# Mutating a minibinder against a Postia placenta lectin domain protein

The target was a ricin B lectin domain-containing protein from the fungus Postia placenta, possibly a single domain of it.

Target sequence: MSIHPGDYRIQNVGFGNYADLLDGSSAQGTIVQGWTNAGNLNQLVRHNGHRRWQFEAVNDNTWKLLNAASGTYMLAPVHAINEGVVGGTPPDVFTLIDSDGSYQIQLVDEPLVLYLGDSTDGTQIVLQAADGGDNNQFWYLHPQAA

Starting sequence of the 72-residue minibinder: MKLVEEWAAFEIYEENGKLYLKDPEGELYLISDSPKDPREAARKFWKEDLPKKYKEKGMSKKEMFAGKMKKR

The two are predicted to dock like this:
Amino acid sequence: MSIHPGDYRIQNVGFGNYADLLDGSSAQGTIVQGWTNAGNLNQLVRHNGHRRWQFEAVNDNTWKLLNAASGTYMLAPVHAINEGVVGGTPPDVFTLIDSDGSYQIQLVDEPLVLYLGDSTDGTQIVLQAADGGDNNQFWYLHPQAA
Amino acid sequence: MKLVEEWAAFEIYEENGKLYLKDPEGELYLISDSPKDPREAARKFWKEDLPKKYKEKGMSKKEMFAGKMKKR
Repeated sequence: MSIHPGDYRIQNVGFGNYADLLDGSSAQGTIVQGWTNAGNLNQLVRHNGHRRWQFEAVNDNTWKLLNAASGTYMLAPVHAINEGVVGGTPPDVFTLIDSDGSYQIQLVDEPLVLYLGDSTDGTQIVLQAADGGDNNQFWYLHPQAA
Repeated sequence: MKLVEEWAAFEIYEENGKLYLKDPEGELYLISDSPKDPREAARKFWKEDLPKKYKEKGMSKKEMFAGKMKKR
């Protein structure tokens, strides 16, 4: 595995949108959404921390994802297909499944992965069953400087 | 067979005191000789055995995680 603890932007392979915490809000249940870098310049500047996720190692290849803007974690309140991903506490724990330069981001104990279903900015990321043929559940992980 | 539980895109069945896991492609696997703890039996099989079963069929890493079986 080539992923080390540190900060990343998480980019959807299918659409190119980034995992973004709405307004960088620390409120429990704030949606995690797909958002393009191609928004207006002010939105790009304001969202710099909203799309910055610190990968905190729990065990070998198991991670908590802390949002840099909010100080809260990525989680899904319900572990089922089509259930939304949010920011809050307590964190969920994810494992990374490497696929030729991109990754599925899977719940450690459930066969459910992060998925973005639409390219429209503001579309909530949801859980889906793993499907190796669906680029909408694969993500590029871009290291970011501290 | 009697459906005991749906788990993501999998299904857990019981017959004659045994548990079976049906994968998303419809393939059925014996996962336990006891009807106890169906979710945990499925999780263990999914983590420890299912990848080996898929590898034996020549499935790619992506196909393995999708639970799909494709002919080459």

The site combined the target's strand residues Ile97, Asp98, Ser99 and Gln106 with acidic loops around Asp109 and Asp131. The binder's Trp7, Ala8, Phe10 and Trp46 gathered around target Pro111, while Arg43 and Lys47 on its first helix paired with target Glu110 and Asp109, respectively. Its second helix lay across target Ile97 and reached Asp131.

All structures and binding effects described here were computed, not measured. A script chose the mutations and applied them to the parent, meaning the best design so far. Mutated residues always belong to the binder.

## Design 1

The first design combined p.Trp7Leu, p.Ala9Gly, p.Phe10Met and p.Lys68Arg. Trp7 and Phe10 had rested on target Pro111, with Trp7 also hydrogen-bonding to Glu110. Ala9 had grazed target Ile81 and Ala129, and Lys68 had grazed Asp131.

It scored far below the parent and could not be placed reliably on the target. Aromatic rings stack well against proline, so losing two may have hurt, although no single mutation can be blamed.

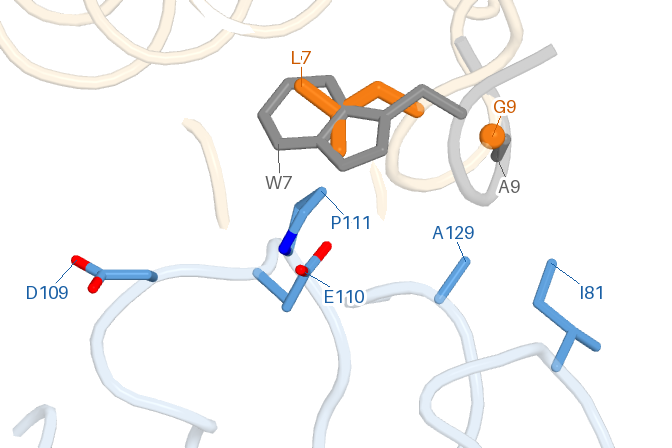
Mutations p.Trp7Leu and p.Ala9Gly overlaid on the parent's pose, with old side chains gray, new ones orange, and target Ile81, Glu110, Pro111 and Ala129 blue. Each close-up shows one of several predicted models, with close polar atoms joined by dashes; the text goes by what most predictions agree on, which may be fewer bonds.

## Design 2

Here p.Ala9Asp changed the loop alanine that brushed target Ile81 and Ala129, and p.Phe65Leu replaced a second-helix ring lying against target Ile97.

The design came out far ahead in the prediction and became the parent. The binder shifted, settling Asp9 against target Ala129 and letting the Leu65 backbone hydrogen-bond to target Gln106. Binder Lys62 now lay along target Ile97 and Asp98, forming a salt bridge with the latter. The smaller leucine may have let the helix seat better, but its share cannot be separated from the aspartate's.

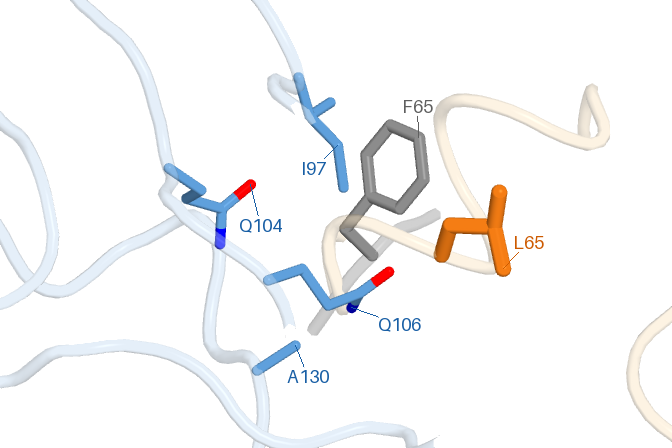
Mutation p.Phe65Leu with target Ile97, Gln104, Gln106 and Ala130.

## Design 3

The mutation p.Phe10Tyr added a hydroxyl to the second-strand ring on target Pro111, while p.Asp49Glu lengthened a first-helix acid with no lasting target contact.

The pair was predicted to boost binding, and both were carried forward. Tyr10 still rested on the proline and Glu49 stayed out of the interface, so the contacts do not explain the gain.

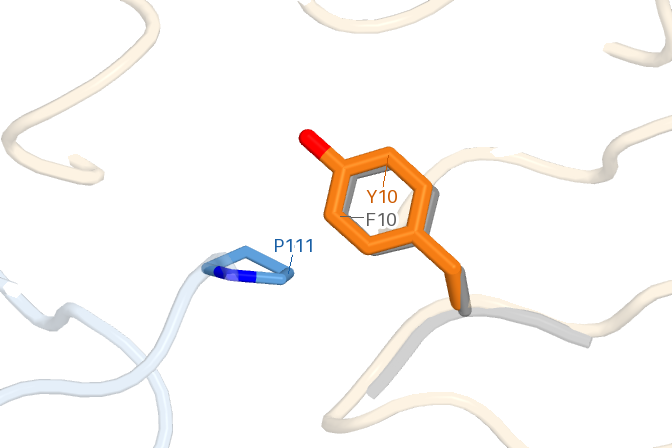
Mutation p.Phe10Tyr beside target Pro111.

## Design 4

This design made p.Pro35Lys in a loop and p.Lys44Glu in the first helix. Neither old residue had consistently touched the target.

It scored far below the parent, although neither new residue engaged the target either. A backbone hydrogen bond between binder Gly67 and target Gly132 gave way to one between binder Ala66 and target Asp131. Losing the proline's rigidity might have altered the fold, but the contacts offer no clear explanation.

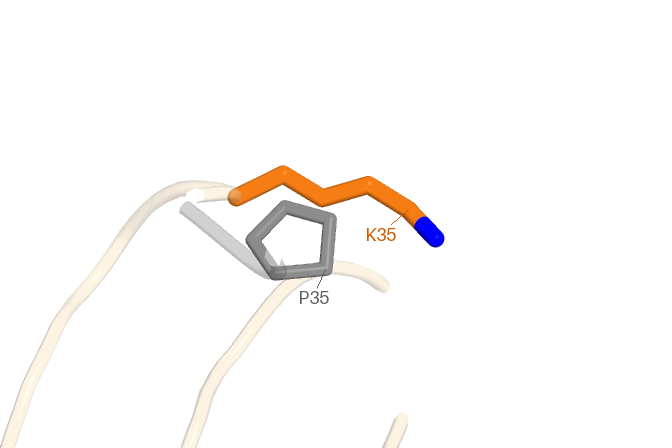
Mutation p.Pro35Lys, with no target residue near enough to draw.

## Design 5

Next came p.Trp7Phe and p.Ala66Val. First-strand Trp7 had covered target Pro111 and hydrogen-bonded to Glu110. In this parent, the backbone of second-helix Ala66 bonded to target Gln104 and Gly132.

The mutations were predicted to diminish binding greatly. Phe7 touched both of tryptophan's partners but lacked its hydrogen bond. Val66 kept the backbone bonds and pressed against target Gly132, while binder Lys62 lost its Ile97 contact and Asp98 salt bridge, and Leu65 its bond to Gln106. The branched valine may have nudged the helix aside.

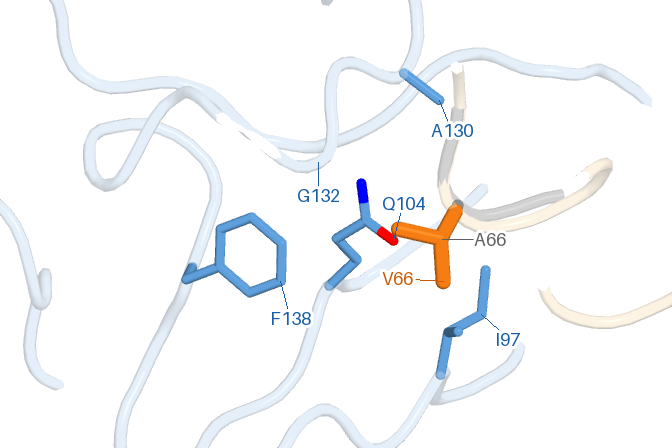
Mutation p.Ala66Val among target Ile97, Gln104, Gly132 and Phe138.

## Design 6

The mutation p.Arg39Leu replaced a first-helix arginine paired with target Glu110, and p.Ala66Leu enlarged the alanine bonded through its backbone to target Gln104 and Gly132.

This came out far behind in the prediction, with no dependable binding mode. A backbone lying so close to the target probably leaves little room for leucine, though the lost charge could also have mattered.

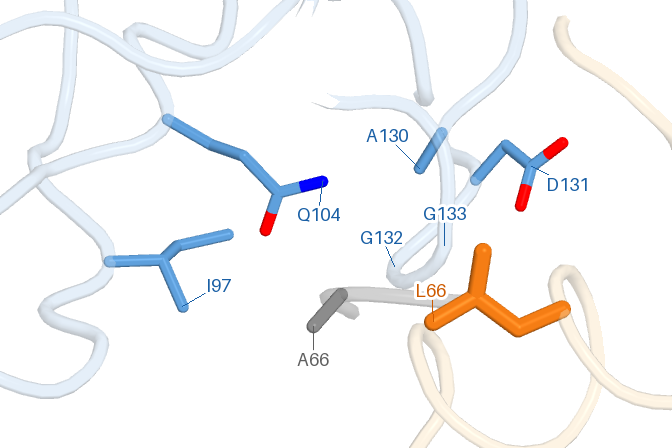
Mutation p.Ala66Leu overlaid on the parent's pose, near target Gln104, Asp131 and Gly132.

## Design 7

Both p.Asp9Glu and p.Arg43Lys preserved charge. Asp9 had leaned on target Ala129. Arg43 had lain along target Asp109, hydrogen-bonded to its backbone and formed a salt bridge with Glu110.

The design scored far below the parent, and its placement was uncertain. Arginine's broad guanidinium group can serve a backbone carbonyl and a carboxylate together, which lysine may have failed to do. The longer acid could also have contributed.

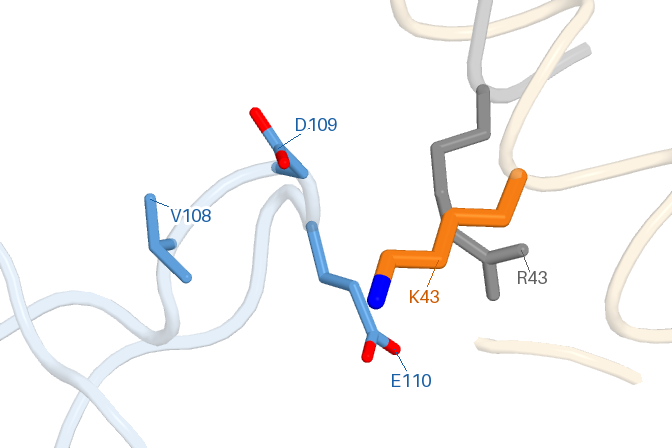
Mutation p.Arg43Lys with target Val108, Asp109 and Glu110.

## Design 8

With p.Arg43Val and p.Lys68Leu, two basic residues became hydrophobic. Arg43 had gripped target Asp109 and Glu110, whereas loop residue Lys68 only skimmed target Ser99 and Gly132.

Binding was predicted to diminish sharply, and no convincing complex emerged. Valine's side chain offers neither charge nor hydrogen bonds, making the arginine the likelier loss.

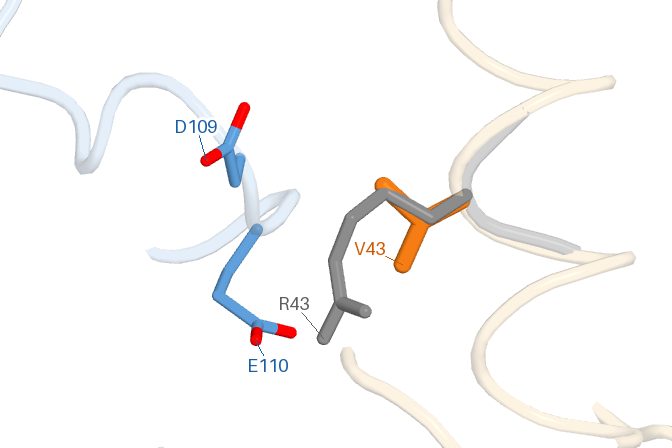
Mutation p.Arg43Val superimposed on the parent's pose, beside target Asp109 and Glu110.

## Design 9

This design carried p.Ala8Leu, p.Asp9Tyr, p.Trp46Glu and p.Lys70Trp. Ala8 had sat against target Pro111 and Leu112, Asp9 against Ala129, and Trp46 across Asp109 to Pro111. Lys70 had touched target Asp131 and hydrogen-bonded to the Ala130 backbone.

It came out far behind in the prediction, without a settled position. Glutamate at binder position 46 would face an acidic loop and plausibly be repelled, while the bulkier loop residues may have added crowding.

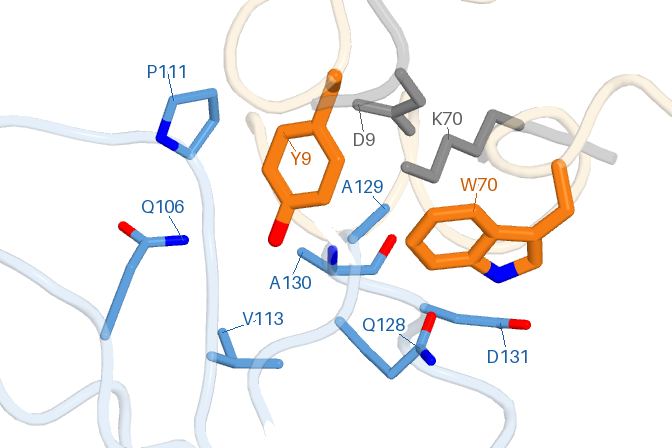
Mutations p.Asp9Tyr and p.Lys70Trp overlaid on the parent's pose, near target Ala129, Ala130 and Asp131.

## Design 10

Here p.Arg43Glu reversed the charge facing target Asp109 and Glu110, and p.Leu65Ile changed the residue whose backbone bonded to target Gln106.

The result scored far below the parent and gave no trustworthy interface. Repulsion between acids is a likely cause. Isoleucine, which branches next to the backbone, may also have suited the helix less well.

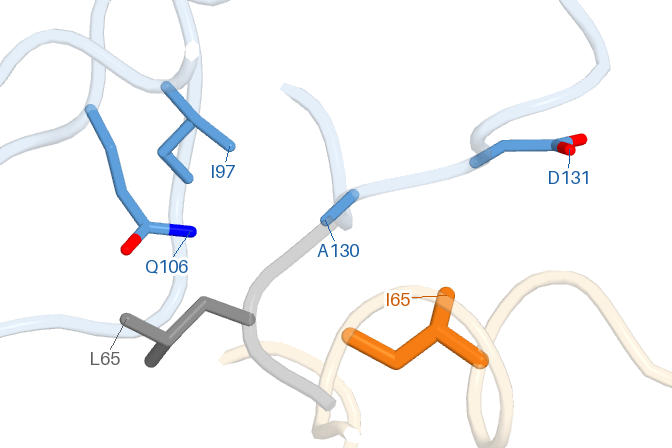
Mutation p.Leu65Ile laid onto the parent's pose, near target Ile97 and Gln106.

## Design 11

The mutations were p.Asp9Tyr, p.Trp46Leu, p.Lys62Val and p.Ala66Ile. Asp9 had met target Ala129, and Trp46 had spanned Asp109 to Pro111. On the second helix, Lys62 had engaged target Ile97 and Asp98, and Ala66 target Gln104 and Gly132.

Together they were predicted to diminish binding severely, leaving the binder's position unresolved. Removing a broad ring and a salt bridge while enlarging the alanine probably disturbed the fit of both helices.

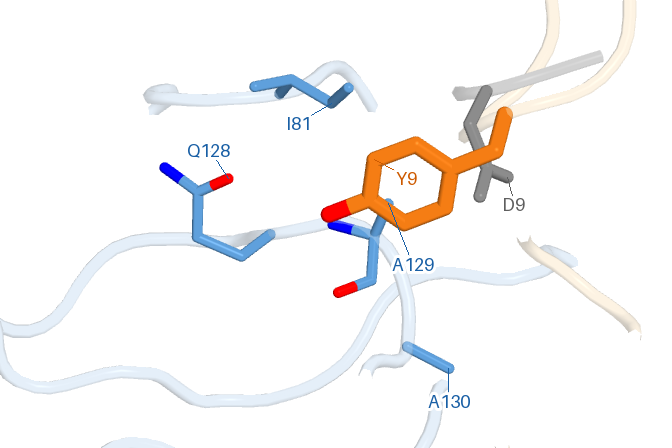
Mutation p.Asp9Tyr overlaid on the parent's pose, with target Ile81, Gln128 and Ala129.

## Design 12

This design joined p.Tyr10Ile, p.Leu65Tyr, p.Ala66Gln and p.Lys70Ser. Tyr10 had rested on target Pro111, the Leu65 and Ala66 backbones had bonded to target Gln106, Gln104 and Gly132, and Lys70 had reached target Ala130 and Asp131.

It scored far below the parent, with no reliable pose. Larger side chains may have lifted the second helix away, and serine would lack lysine's reach.

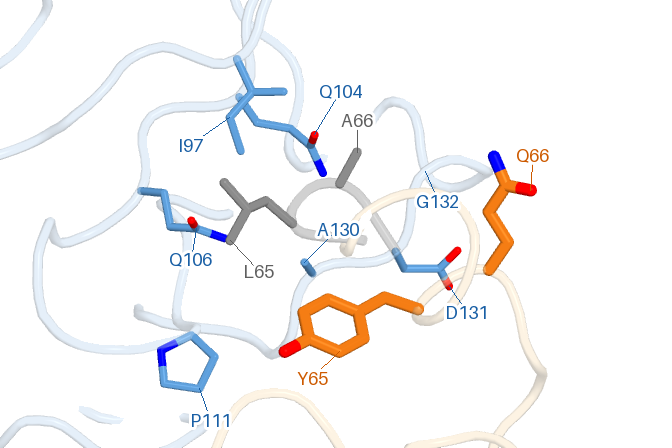
Mutations p.Ala66Gln and p.Leu65Tyr superimposed on the parent's pose, near target Ile97, Gln104, Gln106 and Gly132.

## Design 13

The mutation p.Tyr10Met removed a ring from against target Pro111, while p.Leu65Phe restored the starting residue where the backbone bonded to target Gln106.

The pair came out far behind in the prediction and could not be confidently positioned. This fits a preference for an aromatic residue at 10 and leucine at 65, without isolating either.

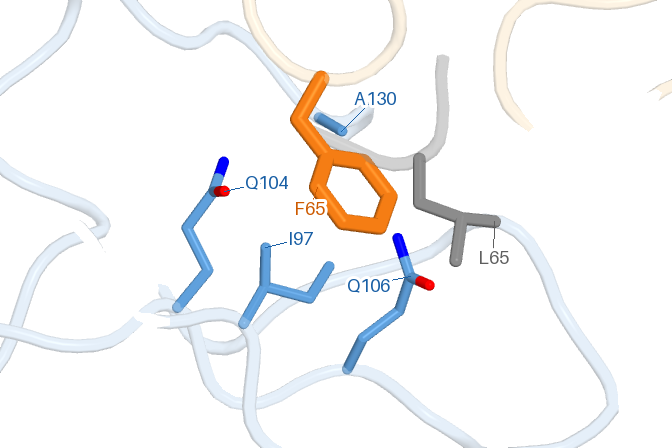
Mutation p.Leu65Phe laid onto the parent's pose, with target Ile97, Gln104 and Gln106.

## Design 14

Here p.Arg43Lys, at the residue holding target Asp109 and Glu110, accompanied p.Gly67Asn, at a loop glycine bonded backbone to backbone with target Gly132.

The design scored far below the parent and lacked a well-defined interface. Lysine at 43 had now fared poorly in two combinations, suggesting that charge alone was insufficient. Glycine's flexibility may also have mattered.

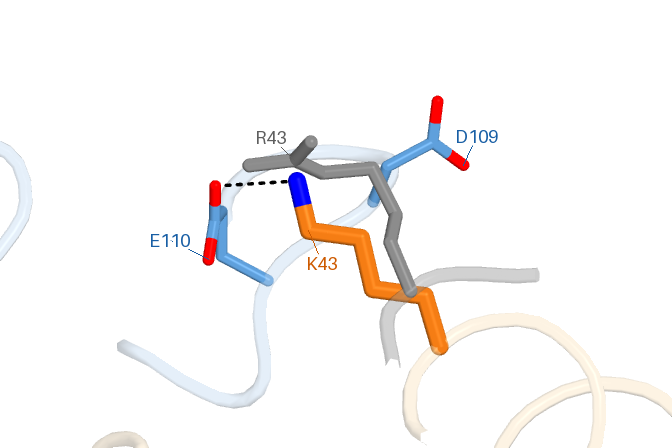
Mutation p.Arg43Lys beside target Asp109 and Glu110.

## Design 15

This design made p.Glu5Leu in the first strand, p.Lys44Glu in the first helix, p.Met59Phe in a loop and p.Glu63Asp in the second helix. None of the old residues had kept contact with the target.

It scored above the parent and replaced it. The new residues also stayed off the target, but binder Lys47 gained close contact with its salt-bridge partner, target Asp109. An indirect effect on the fold is plausible, though the contacts explain little. Since Glu44 was tolerated here, p.Pro35Lys became the likelier cause of design 4's drop.

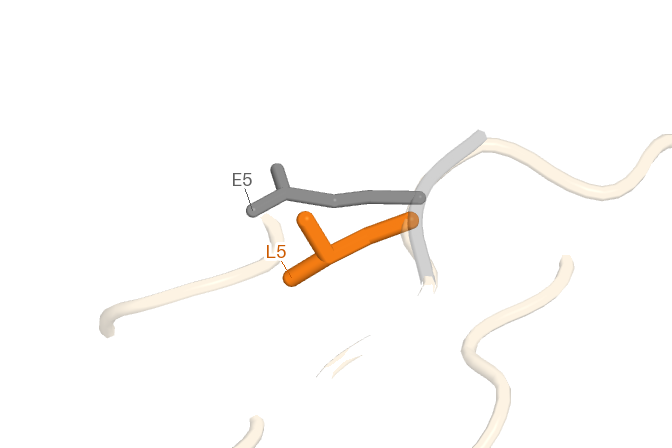
Mutation p.Glu5Leu, with no target residue close enough to show.

## Design 16

Four basic residues changed through p.Arg39Phe, p.Lys47Arg, p.Lys62Leu and p.Arg72Lys. Arg39 by now only brushed target Glu110, while Lys47, Lys62 and Arg72 formed salt bridges with target Asp109, Asp98 and Asp131, respectively.

The set was predicted to diminish binding greatly and yielded no credible placement. Leucine at 62 cannot pair with an aspartate, a likely cost, and the two swaps that kept their charge may have upset salt-bridge geometry.

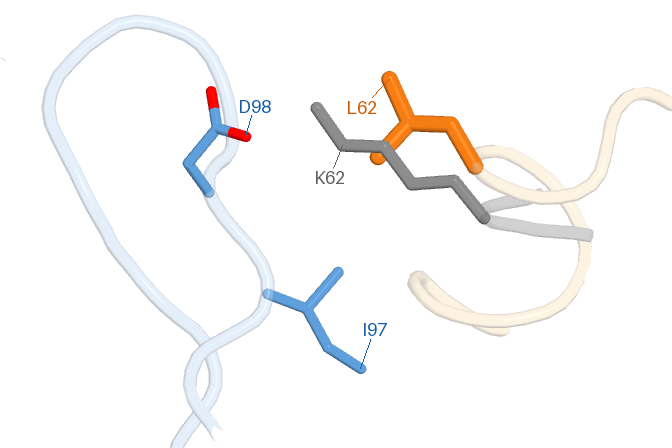
Mutation p.Lys62Leu overlaid on the parent's pose, beside target Ile97 and Asp98.

## Design 17

The mutations were p.Tyr10Asp, p.Arg43Glu, p.Lys70Gln and p.Arg72Glu. Tyr10 and Arg43 had held the target's Asp109 to Pro111 stretch. In the binder's tail, Lys70 had contacted target Ala130 and Asp131, and Arg72 had paired with that aspartate.

This came out far behind in the prediction, with its docking uncertain. Every mutation made the binder more negative opposite an acidic surface, so repulsion probably contributed.

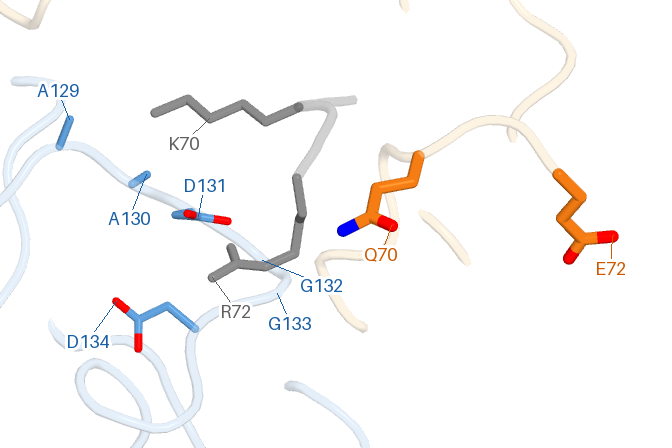
Mutations p.Lys70Gln and p.Arg72Glu laid onto the parent's pose, along target Ala129 to Asp134.

## Design 18

Here p.Arg39Glu replaced an arginine at the fringe of target Glu110, and p.Arg43His replaced the one bridging target Asp109 and Glu110.

The design scored far below the parent, and no dependable complex formed in the model. Histidine is shorter and mostly neutral, so it probably could not span both partners, while Glu39 brought another acid nearby.

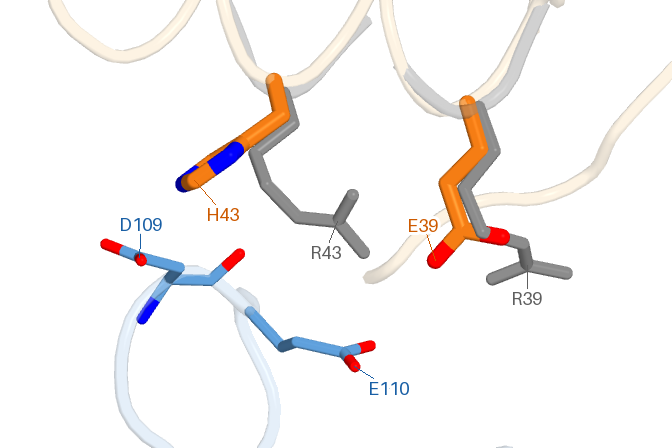
Mutations p.Arg43His and p.Arg39Glu superimposed on the parent's pose, facing target Asp109 and Glu110.

## Design 19

This design combined p.Ala8Ile, p.Lys47Leu, p.Leu65Tyr and p.Arg72Ile. Ala8 had nestled against target Pro111 and Leu112, and the Leu65 backbone had bonded to target Gln106. Lys47 and Arg72 had paired with target Asp109 and Asp131.

Binding was predicted to diminish steeply, with no clear pose. The loss of two salt bridges and extra bulk at positions 8 and 65 could each have contributed.

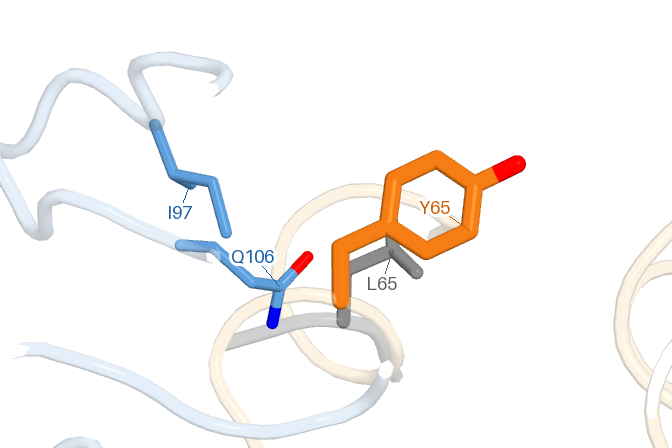
Mutation p.Leu65Tyr overlaid on the parent's pose, near target Ile97 and Gln106.

## The best design

Design 15 was the best overall and came out far ahead of the start in the prediction, with a confidently modelled interface. It carried p.Glu5Leu, p.Ala9Asp, p.Phe10Tyr, p.Lys44Glu, p.Asp49Glu, p.Met59Phe, p.Glu63Asp and p.Phe65Leu.

Final sequence: MKLVLEWADYEIYEENGKLYLKDPEGELYLISDSPKDPREAAREFWKEELPKKYKEKGFSKKDMLAGKMKKR

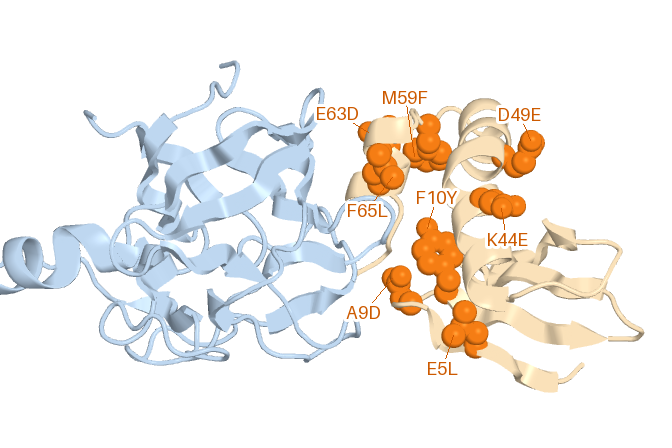
The final complex, with the target pale blue, the binder pale orange and side chains that differ from the start as orange spheres.

## What this target wants

The predictions favored basic side chains facing the target's acids: binder Arg43 at Asp109 and Glu110, Lys47 at Asp109, Lys62 at Asp98, and Lys70 and Arg72 at Asp131. Mutations always came in groups, so individual preferences are inferences. Arginine at 43 had the most support, since every design replacing it scored far lower, even with lysine.

Around target Pro111, the models favored the binder's aromatic Trp7, Tyr10 and Trp46 beside a small Ala8, with Asp9 against target Ala129. They also favored Leu65, Ala66 and Gly67, whose backbones bonded to target Gln106, Gln104 and Gly132.

The predictions argued against adding bulk to that three-residue segment, stripping the rings around the proline, putting acidic or hydrophobic residues in place of the interface's basic ones and, more tentatively, replacing binder Pro35.